Side-chain replacements in a minibinder against a Rhizopus HD domain-containing protein

The target is an HD domain-containing protein from Rhizopus, possibly a single domain of it.

Target sequence: METEDILKEERHETTRIEKIEHDYAQIQRKFHKRNEPGGYDTIQEYWEDFTHVVQLTLHLKTSSSIQILLNLTGDFHDVFDEFNETKKSLDCREYFEAMEFAWKSIIQTHKVDQTDKVRILNVLRDGQDRAAVLSLPSAYSHAIQMLSGE

Starting binder sequence: SEESREEIIKRLFQNPEARRKFEEKLRELEEAVENGASKEEIQRLAEELDQIIVEYADDPEIMDEILEYIDEIVEANQ

Folding the sequences together gives this model.
Amino acid sequence: METEDILKEERHETTRIEKIEHDYAQIQRKFHKRNEPGGYDTIQEYWEDFTHVVQLTLHLKTSSSIQILLNLTGDFHDVFDEFNETKKSLDCREYFEAMEFAWKSIIQTHKVDQTDKVRILNVLRDGQDRAAVLSLPSAYSHAIQMLSGE
Amino acid sequence: SEESREEIIKRLFQNPEARRKFEEKLRELEEAVENGASKEEIQRLAEELDQIIVEYADDPEIMDEILEYIDEIVEANQ
Repeated sequence: METEDILKEERHETTRIEKIEHDYAQIQRKFHKRNEPGGYDTIQEYWEDFTHVVQLTLHLKTSSSIQILLNLTGDFHDVFDEFNETKKSLDCREYFEAMEFAWKSIIQTHKVDQTDKVRILNVLRDGQDRAAVLSLPSAYSHAIQMLSGE
Repeated sequence: SEESREEIIKRLFQNPEARRKFEEKLRELEEAVENGASKEEIQRLAEELDQIIVEYADDPEIMDEILEYIDEIVEANQ
């Protein structure tokens, strides 16, 4: 790969990351205004925008995807405490399954060093504990096994 | 049969104003390259196109295609 090709790929990756940052900033503004005009009324509205940003993250070519998905996953775990009307018996299984699928994709397509492995396991185990309160005690079990059984 | 540039831009931007803004800036870049504008001017126009993509684009695979196309325009006089 020539030096010019490396610089072009770096430009493209920078634009991909800027797009993620831009779109996530919009999500954060609408989340801050939750239950107000211009903000999210339900966790489903939030999820539709959030899952789009997860998909953008999976299209990154570098290991920046790992750090970004770590941050997104931590925020996702905090969201369920903040939507009062969505905390009752709403079925959140799909959301946790989609996040687990995203992590399985990253683990299968990127080199995960030991530092990142520890960070990912910490976030997923914390998320599993939180999901158990939502009656989903096996959330992330497959992704955790993929990392810890290596 | 490849898709026309117009169809690609329509798929990248759902907002019609974003499509027009992108098309106008893309034409500016093409003209600057044809007219032998400075590398600094060409780079500035390419960065402006990148910012329209950041603000309005909806499809990551089509983003990759259009970023590659912009590179081809920039390189046309190299």

All structures and outcomes described here come from computational prediction, and none has been measured in an assay.

(1) The Val54 to Leu variant's affinity for the target is estimated to be lower than that of the current lead, the starting design. From the binder's third helix, Val54 rests against target Glu18, Lys19 and His22 and forms a backbone hydrogen bond with Lys19. Leucine keeps most of this but exchanges packing against His22 for a backbone hydrogen bond, while binder Gln51 loses its hydrogen bond to Glu18. The longer side chain probably fits less snugly, and valine stays.

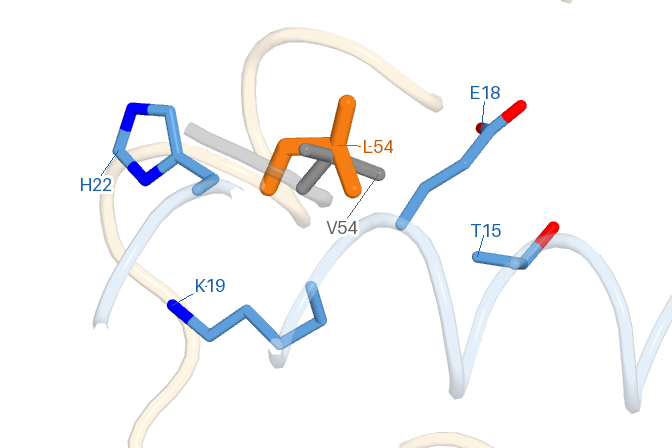
Val54 to Leu beside target Thr15, Glu18, Lys19 and His22, with the old side chain in gray, the new one in orange and target residues in blue. The close-ups each come from a single predicted structure, whose polar contacts are dashed; the text goes by what most predictions agree on, which may be fewer bonds.

(2) When Gln51 is changed to Arg, the binder's predicted affinity barely moves. Glutamine, also in the third helix, hydrogen-bonds to target Glu18, whereas arginine finds no stable partner despite its complementary charge. That hydrogen bond therefore appears dispensable. The lead is unchanged.

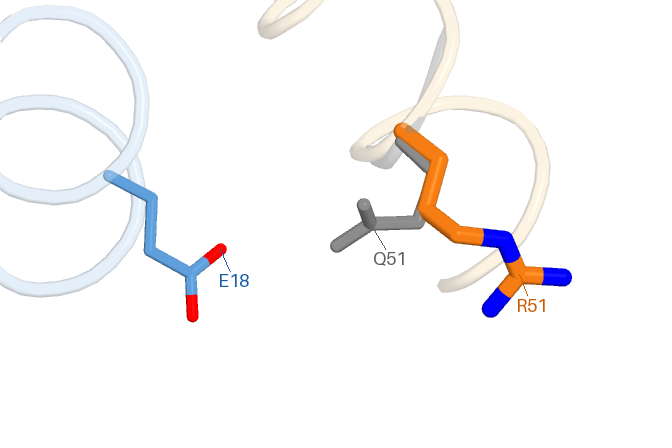
Gln51 to Arg, shown with target Glu18.

(3) Against the current lead, Leu67 to Thr likely loses on binding by a wide margin. Leucine extends from the binder's fourth helix to lie against target His12 and Thr15, but threonine reaches only His12. A shorter, more polar side chain presumably buries less of this surface, so leucine is retained.

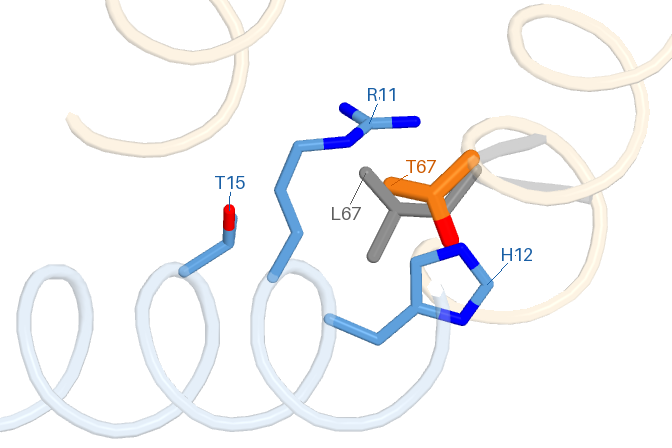
Leu67 to Thr, shown with target Arg11, His12 and Thr15.

(4) The Val54 to Lys variant is estimated to have far lower affinity than the current lead. Lysine still meets target Glu18 and His22 and keeps the backbone hydrogen bond to Lys19, but no longer packs against that residue. Binder Asp50 also loses its salt bridge to target Arg11, and Gln51 its bond to Glu18. A long, charged side chain seems to unsettle this stretch of the helix, and the variant is dropped.

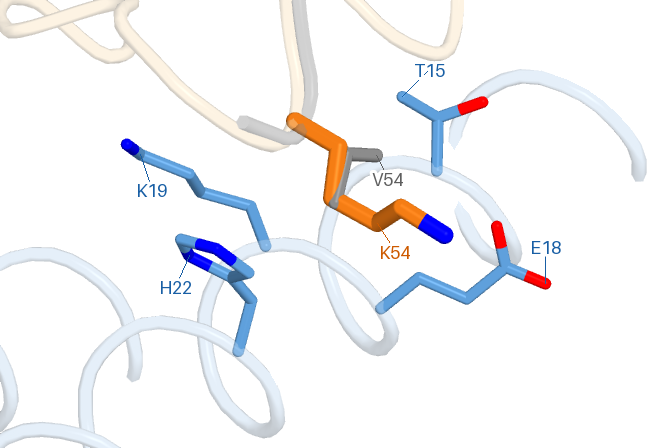
Val54 to Lys among target Thr15, Glu18, Lys19 and His22.

(5) With Asp64 changed to Trp, predicted affinity falls steeply. The aspartate, in the fourth helix, forms a salt bridge with target Arg16. The tryptophan variant cannot be placed reliably on the target, so its contacts are unknown. Lost charge pairing, added bulk or both could be responsible, and aspartate remains.

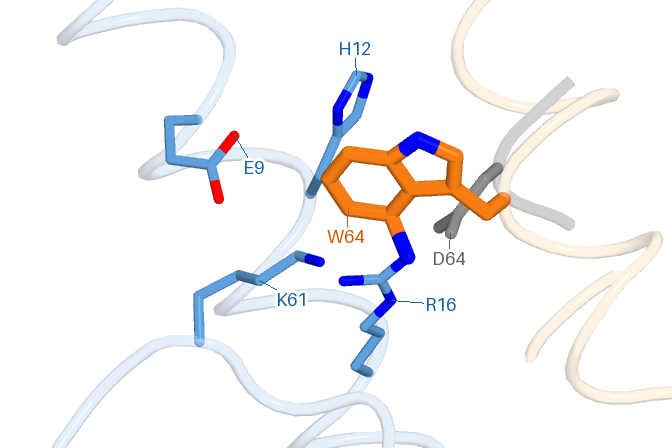
Asp64 to Trp, shown with target Glu9, His12, Arg16 and Lys61.

(6) Pro60 to Ala likely ties with the current lead on binding. At the start of the fourth helix, either residue sits against target Leu56 and His59, and in the variant binder Glu61 also touches His59. A small nonpolar side chain appears sufficient here, but with no advantage the replacement is not adopted.

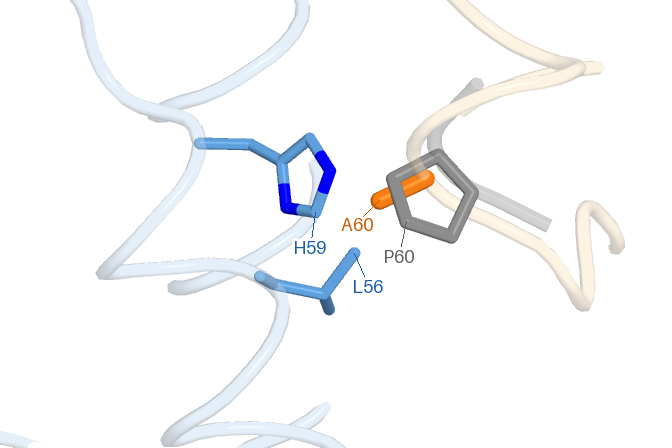
Pro60 to Ala beside target Leu56 and His59.

(7) For Val54 to Glu, the estimated affinity is far below that of the current lead. No dependable bound arrangement emerges to compare with valine's contacts at target Glu18, Lys19 and His22. Glutamate could in principle pair with Lys19, but it would also bring a like charge near Glu18 and place a carboxylate where nonpolar packing seems preferred. Valine is kept.

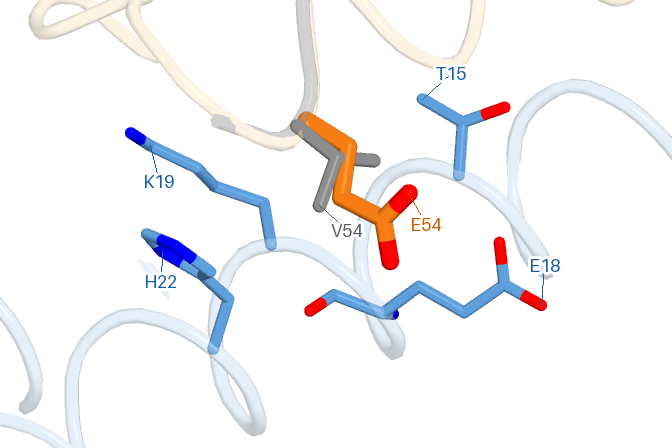
Val54 to Glu, shown with target Thr15, Glu18, Lys19 and His22.

(8) Replacing Val54 with His moves the predicted affinity sharply downward, and the lead stands. The binding geometry is again too uncertain to describe. Since leucine, lysine, glutamate and histidine all fare worse than valine, the likely requirement is a compact nonpolar group that nestles against target His22 and the aliphatic portions of Glu18 and Lys19.

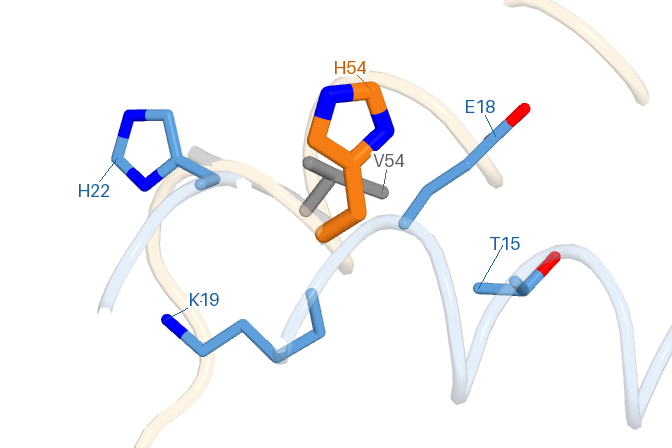
Val54 to His among target Thr15, Glu18, Lys19 and His22.

(9) Against the current lead, Asp58 to Glu likely comes out even on binding. This residue lies in the loop between the third and fourth helices and only grazes target His52 in either form. Binder Glu61 gains contact with target His59, but the longer acid finds no new partner of its own, and it is not carried forward.

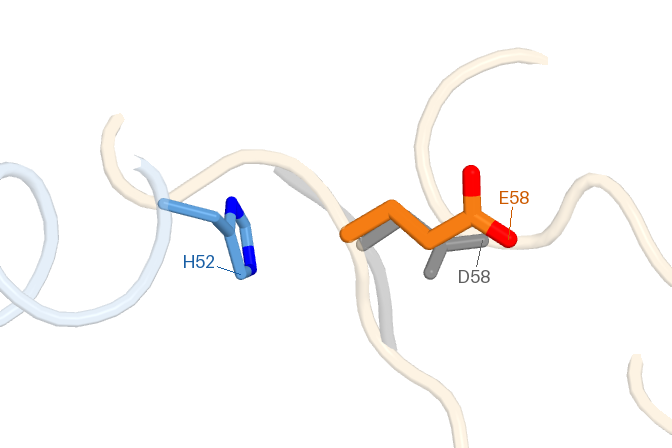
Asp58 to Glu near target His52.

(10) The Glu55 to Gln variant's affinity is estimated to be close to that of the current lead. Glutamate, late in the third helix, brushes target Lys19 and His22, while the neutral amide settles against His22. Neither the charge nor the firmer contact seems to matter much, and Glu55 stays.

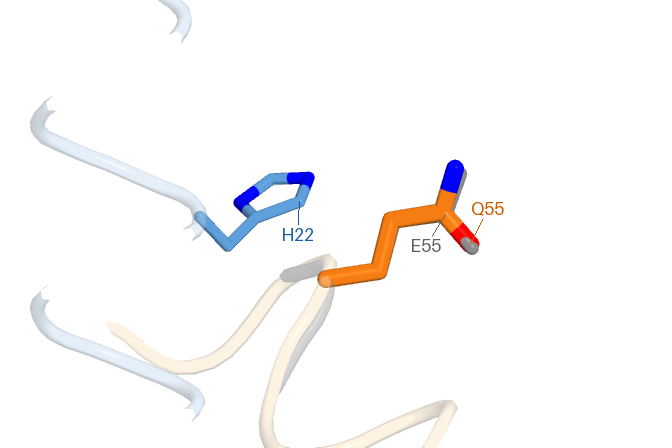
Glu55 to Gln beside target His22.

(11) When Ala46 becomes Ile, the binder's predicted affinity moves upward. Alanine, in the third helix, scarcely reaches target Arg11, whereas isoleucine packs against it. The larger hydrocarbon plausibly covers the aliphatic part of the arginine, which also pairs with binder Asp50 and Asp71. The gain comes despite loss of the hydrogen bond from binder Gln51 to target Glu18, and this variant becomes the current lead.

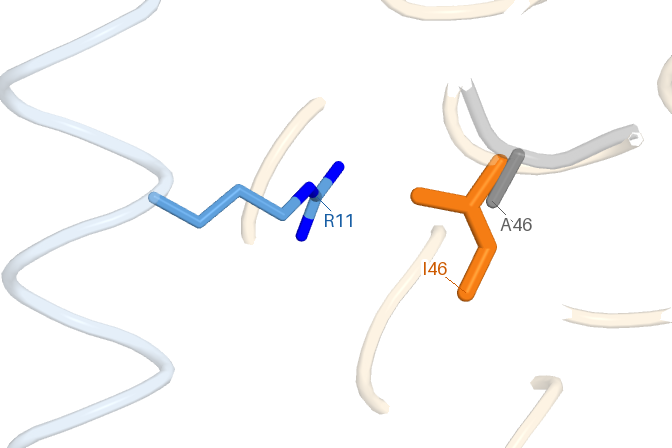
Ala46 to Ile beside target Arg11.

(12) Leu67 to Thr, now made in the Ile46 background, likely loses heavily to the current lead on binding. Threonine again keeps target His12 and gives up Thr15, and binder Met63 also loses its packing against target Thr15 and Arg16. A like-charge approach between binder Glu75 and target Glu4 disappears, evidently without compensating. Leucine may help seat the neighbouring helical turn, and it is retained.

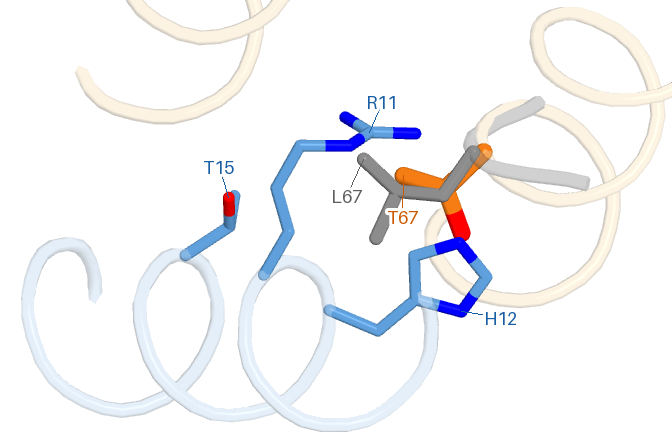
Leu67 to Thr in the Ile46 background, shown with target Arg11, His12 and Thr15.

(13) The Glu3 to Arg variant is estimated to bind about as well as the current lead. Neither residue, near the binder's amino terminus, engages the target consistently, which probably explains the tolerance of a charge reversal. Binder Met63 loses contact with target Thr15 at no apparent cost. The lead does not change.

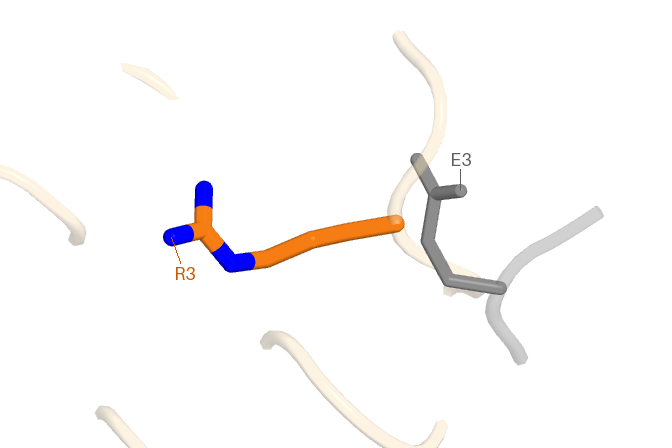
Glu3 to Arg, with no target residue near enough to be drawn.

(14) On changing Glu34 to Arg, predicted affinity holds roughly steady. This position in the second helix has no lasting contact with the target before or after the replacement, so its charge appears to have little influence. Glutamate is kept.

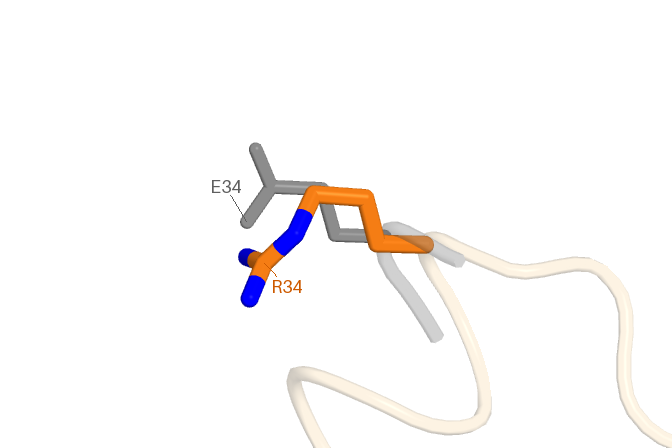
Glu34 to Arg, with no target residue within drawing range.

(15) Against the current lead, Ala57 to Val likely wins on binding. Both residues, in the loop after the third helix, make a backbone hydrogen bond with target Lys19, so the direct contact does not explain the gain. Nearby, binder Asp58 acquires a salt bridge to Lys19, although it also approaches the like-charged target Asp23, and binder Gln51 recovers its bond to Glu18. The branched side chain may hold the loop in a more favorable shape. This variant, carrying Ile46 and Val57, becomes the current lead.

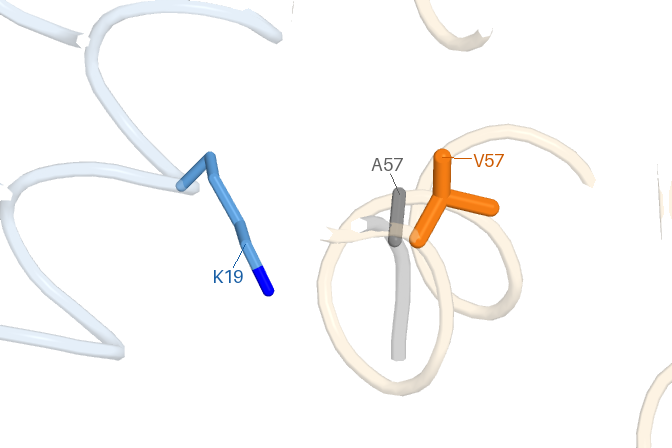
Ala57 to Val beside target Lys19.

(16) The Lys10 to Gly variant has an estimated affinity near that of the current lead. The position lies in the first helix and makes no persistent target contact with either residue. Glycine generally destabilizes helices, but no such cost is evident in this comparison, and Lys10 remains.

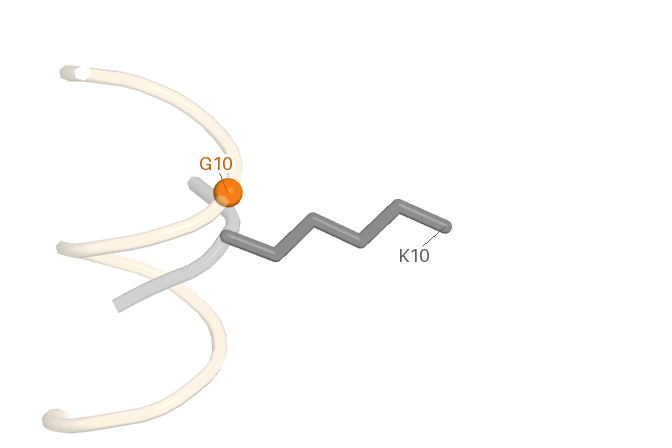
Lys10 to Gly, with no target residue close enough to appear.

(17) With Leu67 changed to Val, predicted affinity drops greatly. Valine still touches target His12 and Thr15, and its contact with Arg11 becomes packing in place of leucine's backbone hydrogen bond. Binder Asp64 and Glu68 gain contacts with His12, but Ile46 loses Arg11, Gln51 and Asp58 lose their hydrogen bonds to target Glu18 and His52, and binder Asp50 comes close to the like-charged Glu18. Valine and threonine are both short, β-branched and less suited to helices, which suggests that leucine's shape matters beyond its hydrophobicity. The replacement is discarded.

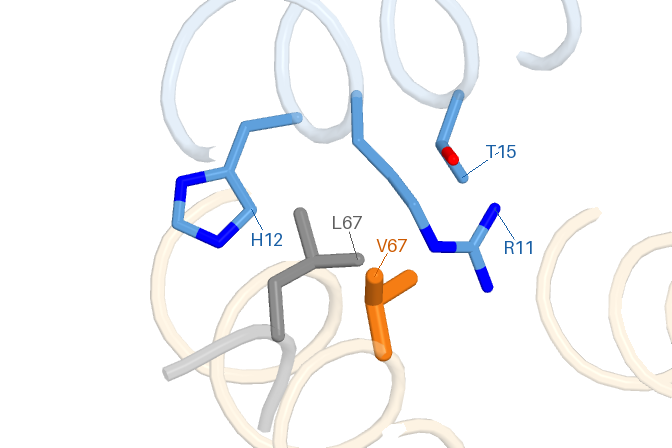
Leu67 to Val, shown with target Arg11, His12 and Thr15.

The best design overall combines Ala46 to Ile with Ala57 to Val. It is predicted to bind far better than the starting design, through a confidently modelled interface.

Final binder sequence: SEESREEIIKRLFQNPEARRKFEEKLRELEEAVENGASKEEIQRLIEELDQIIVEYVDDPEIMDEILEYIDEIVEANQ

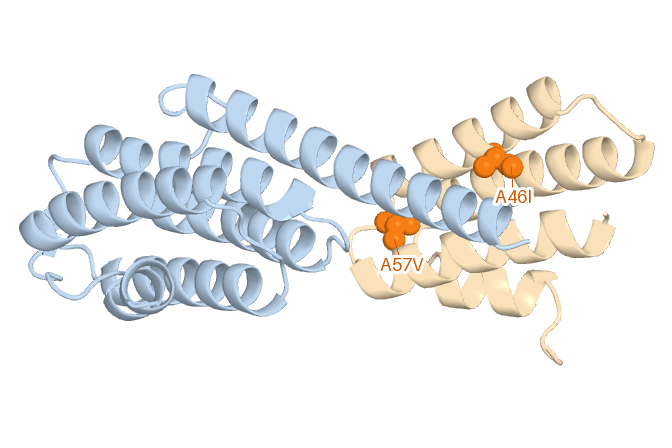
The final complex, with the target in pale blue, the binder in pale orange and the side chains that differ from the start as orange spheres.

The predictions favor a binder that presents its third and fourth helices to the target's helical surface from Lys8 to His22, with closely fitted nonpolar side chains at the centre. Binder position 54 is best served by valine against target Glu18, Lys19 and His22, and position 67 by leucine against His12 and Thr15. Isoleucine at 46 adds packing against target Arg11, while valine at 57 seems to help through the loop. Proline or alanine at 60 suffices against target Leu56 and His59.

Around these residues, the modelled interface matches target bases with binder acids: Asp50 and Asp71 with Arg11, Asp58 with Lys19, Asp64 with Arg16, and Glu75 with Lys8. The individual value of these salt bridges remains uncertain, as does that of binder Met63, which lies against target Thr15, Arg16 and Lys19. The predictions argue against larger or charged residues at binder position 54, short β-branched residues at 67 and tryptophan at 64, and show little to gain from the replacements tried at 51, 55, 58 or positions away from the target.